The target is an AgmX/PglI C-terminal domain-containing protein from Marinobacter, possibly just one domain of it: MQPALRGSITPELVIEKNGTVSRCSIAESTLNEPKLEARICNRLRLVNFGAVSGVTQTVIRYPIELLPG

The starting binder is a nanobody (VHH): QVQLVESGGGSVQAGGSLRLSCAASGYTRSIPKVGWFRQAPGKEREGVAALYTSDGNTYYADSVKGRFTVSLDNAKNTVYLQMNSLKPEDTALYYCAALSFALDSSGNLLSNNYWGQGTQVTVSA

Predicted complex (target, then binder):
């Protein structure tokens, strides 16, 4: 049984024109868990944000909080 | 978990305007991107407009730049698409979409795309 974690993590994502994530780094984190932070970034690189014609590269920072329960 | 309901579609003559609404309900706290897509008969679905909730920046397909504006009302959990100077080529079924992120209690990242059922926009010459 894994312990329940509380907190948030704020990745910085570079999103390409086609919606794919080309870069992920951790801008802020309260988790204090480097292996978990790396895993989250690796998973985020698999997310597709969807293409919008005429959009170039986009950089975002988005706080993600742990699910309740 | 997240439900999206579009409204505001209808018929309008070329040059007219419509405002689409997308009301979000359910668990909406971790939605980094919202947007609008459209699909005309016999064509592939295309992204029309997007809004990133972290900074409020908006992005548009070239075919709608300067005519369409996406916006978000956080108090109502509602995304809008203001469509001006409509052309017959804008005729399509318009969908709102939301990308959701969450971390479960074990720290696993969950991501989902949610889609509305669509609202029809018809622009006659």

The site spans a target helix carrying I40, R43 and L44, a loop with V47 and F49, and a strand running from T58 through Y62 into the C-terminal tail. Nanobody numbering is sequential along the chain. Nothing here has been assayed: all structures and effects on binding are model predictions. Each step is compared with the baseline, the best design so far.

Step 1 is Y52→R in CDR2, where the tyrosine packs against target I15, F49, T58 and I60. The substitution is predicted to weaken affinity, and the baseline stays. The variant cannot be placed reliably on the target, probably because a charged side chain suits this largely nonpolar patch poorly.

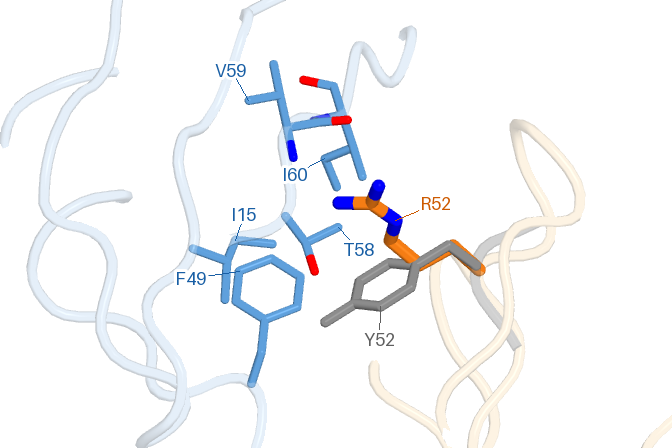
Y52→R overlaid on the baseline pose near target I15, F49, T58 and I60, with the old side chain gray, the new one orange and target residues blue. These views use one predicted model apiece and draw its polar contacts as dashes; the description keeps to bonds found in a majority of the models.

Step 2 combines P32→V in CDR1 with F101→Y and G107→A in CDR3. P32 rests on target Y62, F101 contacts target L44, V47, F49 and Y62, and G107 skims the helix. The set appears to impair modelled binding and is dropped. No trustworthy pose emerges. Burying a hydroxyl at 101 could be costly, but the three effects cannot be separated.

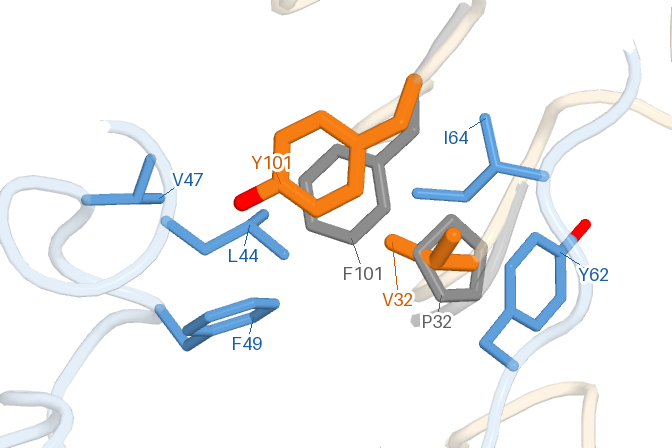
F101→Y and P32→V with target L44, V47, F49, Y62 and I64.

Step 3 pairs Y59→W in CDR2 with L99→Y in CDR3. Y59 touches target V55, and L99 touches target V47 and F49. The computation predicts weaker binding, so neither is kept. The binding geometry becomes uncertain; either larger ring might crowd the interface.

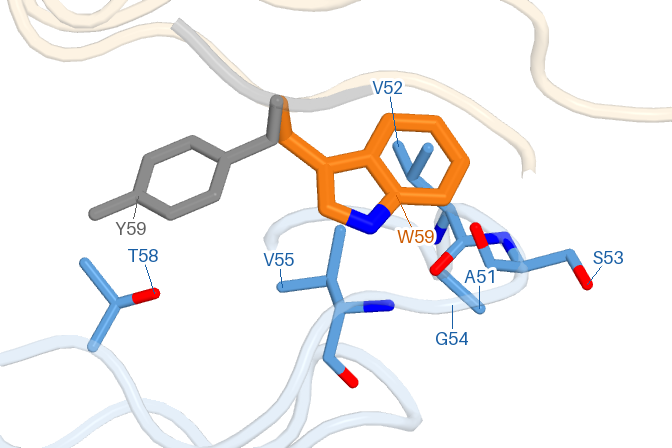
Y59→W overlaid on the baseline pose near target V52, V55 and T58.

Step 4 makes G107→K and S111→V in CDR3. G107 only grazes target L36, R39, I40 and L66, and S111 grazes target V47. The variant is predicted to rank above the baseline and replaces it. K107 forms a salt bridge with target E33 and lies against L36, while V111 packs on target R43 and V47. Binder Y27 also reaches target L67, though binder L109 loses its backbone hydrogen bond to target R43. Both substitutions turn marginal positions into contacts, so either may contribute.

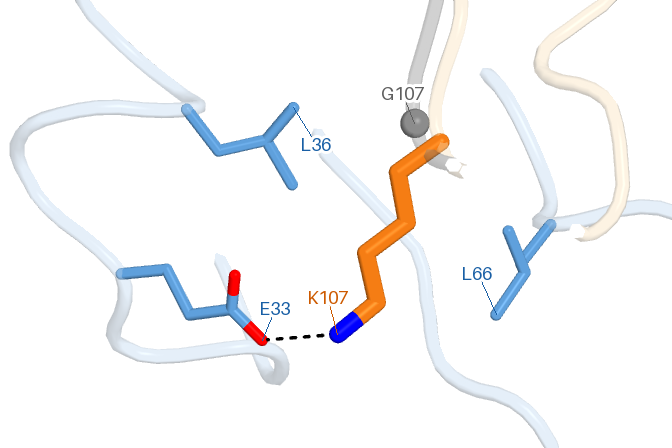
G107→K with target E33, L36 and L66.

Step 5 brings R29→V and S30→Y into CDR1. R29 has a salt bridge to target E65 and a backbone hydrogen bond to target Y62, which S30 only brushes. The pair is expected to make the binder less potent and is discarded. V29 meets target L67, and Y30 packs on target Y62 and P63 and hydrogen-bonds to the E65 backbone. These gains apparently fail to repay the loss of R29's polar contacts and some packing by binder Y27 and F101.

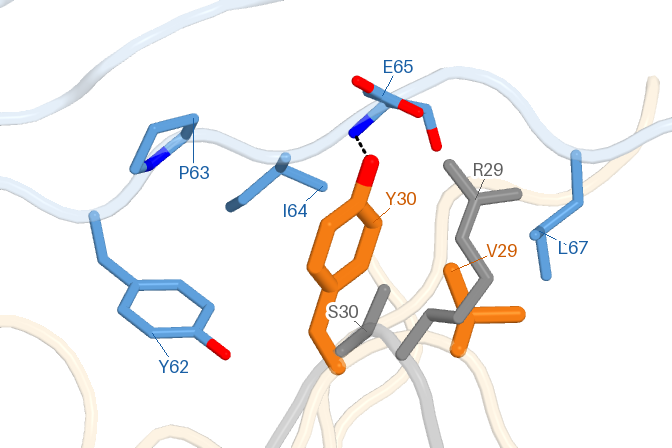
S30→Y and R29→V with target Y62, P63, E65 and L67.

Step 6 joins K33→S in CDR1 to L109→D in CDR3. K33 lies on target F49 and hydrogen-bonds to the backbone of F49 and G50, while L109 packs against target R43, L44 and I64. Predicted affinity falls sharply, and the baseline stands. No dependable pose remains. Serine is probably too short to replace lysine, and aspartate puts a charge against nonpolar surface.

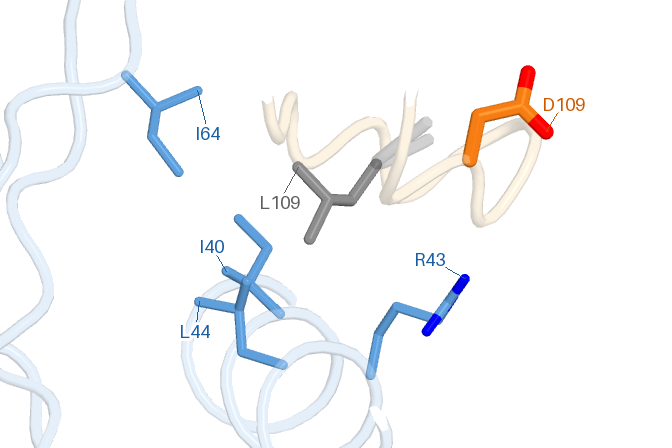
L109→D overlaid on the baseline pose near target I40, R43, L44 and I64.

Step 7 makes Y27→T in CDR1 and F101→G. Y27 touches target L67, and F101 now nestles among target L44, V47, F49 and I64. The pair appears to impair modelled binding severely and is rejected. The complex is too uncertain to read, but removing the ring at 101 would plausibly leave a hydrophobic cavity.

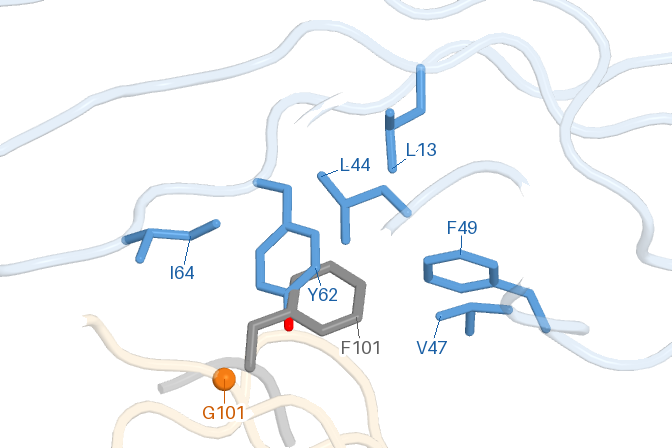
F101→G with target L44, V47, F49, Y62 and I64.

Step 8 is Y27→L alone, again at the contact with target L67. Binding is predicted to weaken, so tyrosine stays. Leucine finds no lasting contact, and backbone hydrogen bonds disappear between binder R29 and target Y62 and between binder L103 and target L67. The ring may help position the neighboring loops.

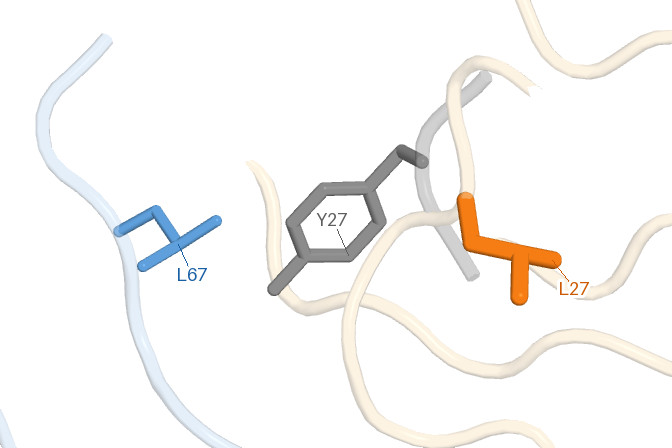
Y27→L with target L67.

Step 9 is S105→Y in CDR3, where serine lightly touches the target tail from L66 to G69. The variant is predicted to rank about level with the baseline and is not adopted. Tyrosine packs on target P68 and G69, which suggests that extra contact alone buys little here.

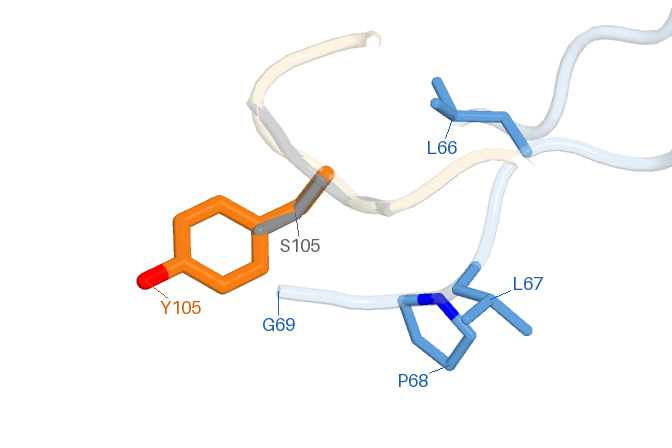
S105→Y with target L66, L67, P68 and G69.

Step 10 is S105→P, replacing the same loosely engaged serine. Proline is expected to make the binder more potent, and this becomes the baseline. It packs on target L67, P68 and G69. Unlike tyrosine, it also restricts the backbone, which may hold CDR3 in a shape that fits the tail.

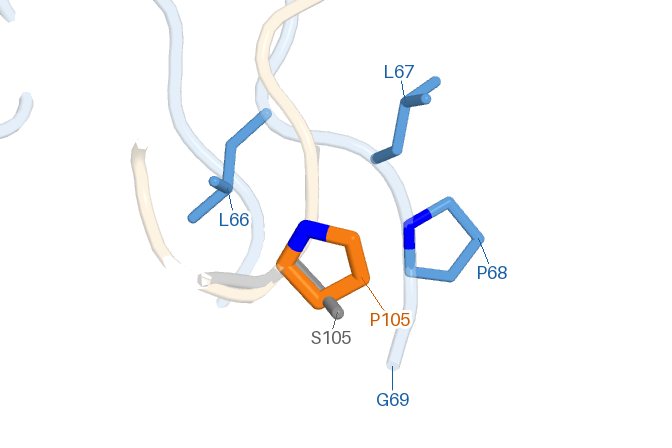
S105→P with target L66, L67, P68 and G69.

Step 11 combines K33→L, Y52→L and L99→G. All three old residues touch target F49; K33 also hydrogen-bonds to its backbone, and Y52 reaches target I15 and I60. Predicted affinity drops steeply, and none is retained. The variant has no reliable pose, probably because so much of the support around target F49 goes at once.

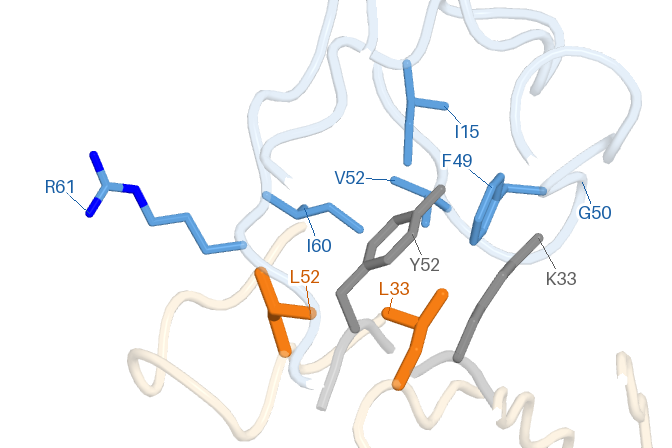
Y52→L and K33→L with target I15, F49, G50 and I60.

Step 12 makes I31→Y and P32→A in CDR1 and A102→D in CDR3. I31 has a backbone hydrogen bond to target Y62, P32 packs on that residue, and A102 grazes target I64 and L67. The trio appears to improve modelled binding and is carried forward. Y31 makes little contact, A32 still meets target Y62, and D102 packs on target L67. Binder R29, F101 and L103 gain packing on target E65, Y62 and I64, respectively, while Y27 and V111 lose some, and R29 loses its backbone hydrogen bond. The loops may settle better overall, but no single substitution can be credited.

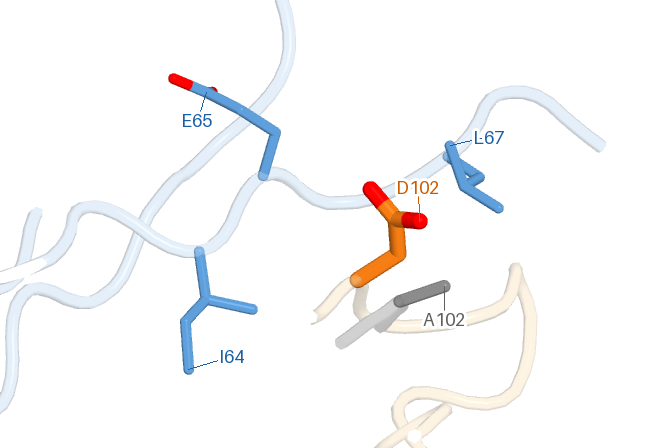
A102→D with target I64, E65 and L67.

Step 13 pairs Y59→V with D102→T. Y59 packs on target V55 and hydrogen-bonds to target T58, and D102 lies against target L67. The computation predicts weaker binding, so the baseline holds. V59 touches target V52 and V55 but lacks the hydrogen bond, and T102 still meets target L67. That missing bond, with another lost between binder N108 and target R39, may outweigh new ones elsewhere.

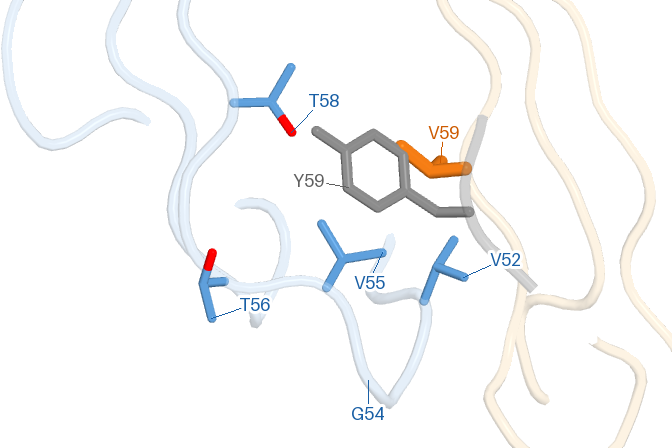
Y59→V with target V52, V55 and T58.

Step 14 combines S30→A, A32→V and L109→N. S30 now has a backbone hydrogen bond to target Y62, A32 packs on it, and L109 contacts target R43, L44 and I64. The variant is predicted to rank far below the baseline and is set aside. Its placement is unresolved. A polar residue at 109 is suspect, as in step 6, but so is valine at 32, as in step 2.

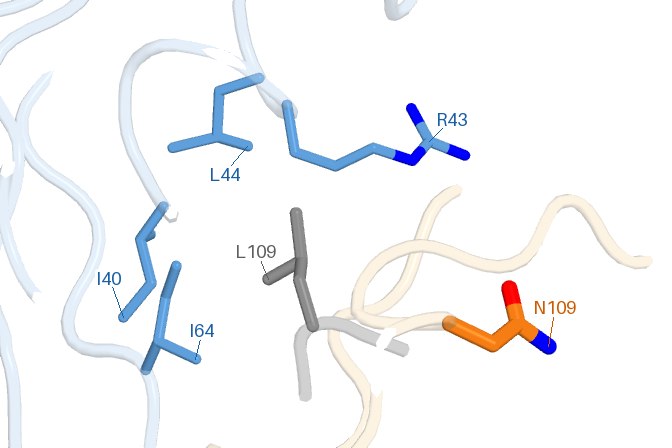
L109→N overlaid on the baseline pose near target I40, R43, L44 and I64.

Step 15 is D55→A in CDR2, where aspartate just brushes target V59. The substitution is expected to raise potency and joins the baseline. Alanine itself only skims target T58, V59 and I60. However, binder S54 gains a hydrogen bond to the target R61 backbone, and binder N57 and Y59 gain packing on target T58 and V52. Removing an unpaired charge may let CDR2 settle against the strand.

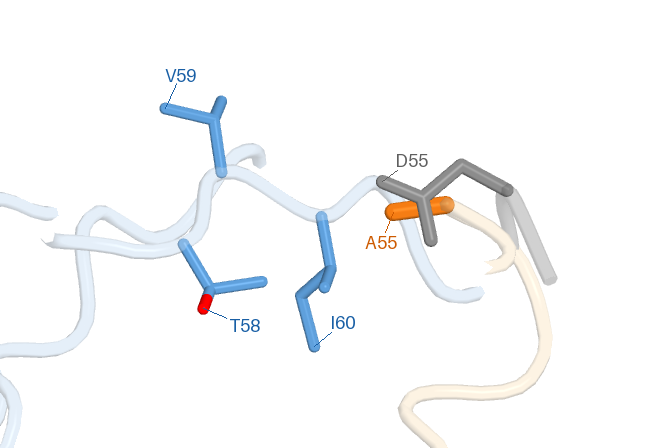
D55→A with target T58, V59 and I60.

Step 16 is Y52→V, at the ring that contacts target I15, F49, T58 and I60. Predicted affinity declines, and tyrosine is kept. The valine reaches only target V52, and binder K33, S54 and Y59 each lose a hydrogen bond. Taken with step 1, this suggests that the patch needs a side chain that is both large and uncharged.

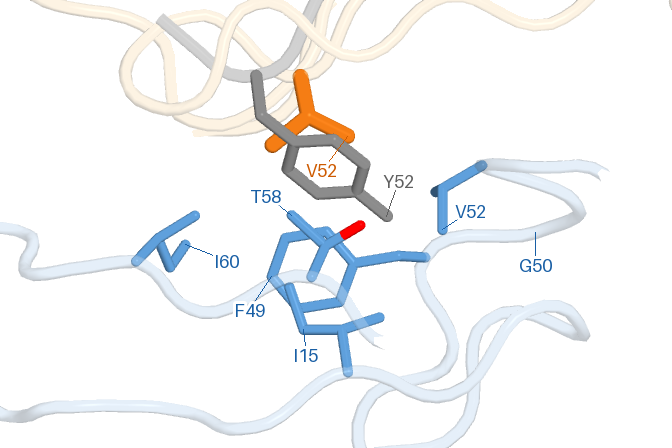
Y52→V with target I15, F49, V52, T58 and I60.

Step 17 makes Y27→F, Y31→F and P105→R. Both tyrosines only graze target Y62, while P105 packs on target L67, P68 and G69. The set appears to impair modelled binding and is dropped. F27 has no stable contact, and F31 remains marginal. R105 touches target G69 and hydrogen-bonds to its backbone, but leaves L67 and P68. Losing proline's rigidity and packing could explain the result, though the missing hydroxyls may also matter.

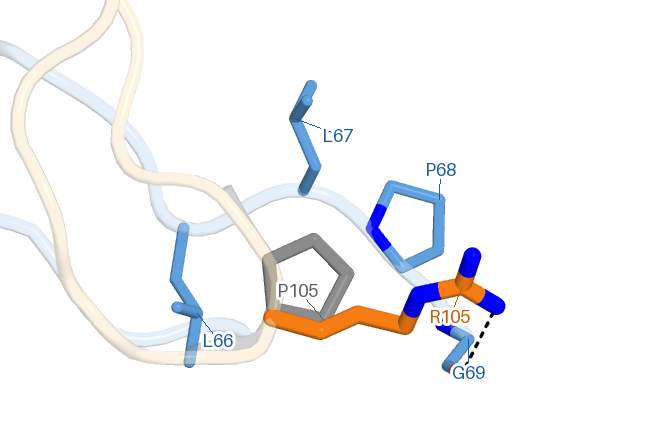
P105→R with target L66, L67, P68 and G69.

The best design overall comes from step 15 and carries I31→Y, P32→A, D55→A, A102→D, S105→P, G107→K and S111→V. It is predicted to bind far better than the start, with a confidently modelled interface.

Its sequence is: QVQLVESGGGSVQAGGSLRLSCAASGYTRSYAKVGWFRQAPGKEREGVAALYTSAGNTYYADSVKGRFTVSLDNAKNTVYLQMNSLKPEDTALYYCAALSFDLDPSKNLLVNNYWGQGTQVTVSA

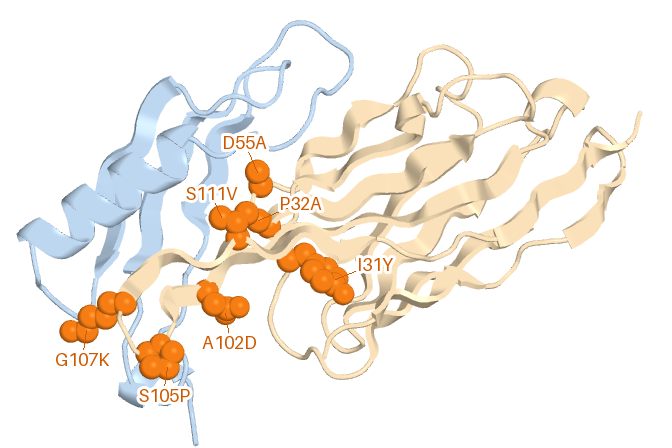
The final complex, with the target pale blue, the binder pale orange and side chains that differ from the start as orange spheres.

For this target, the predictions favor a hydrophobic core of binder F101, L103 and L109 against the helix and I64, with L103 also pairing with the tail's backbone. Around target F49, they favor a large aromatic at binder 52, leucine at 99 and a lysine at 33 that reaches the target backbone. Binder Y59 supplies a hydrogen bond to target T58, and tyrosine is preferred to leucine at 27. At the edges, they favor proline at 105 and a small neutral residue at 55. Lysine at 107, facing target E33, is also favored, though only tested together with valine at 111. They disfavor shrinking the core side chains or making them polar, and give no reason to add bulk merely to gain contacts.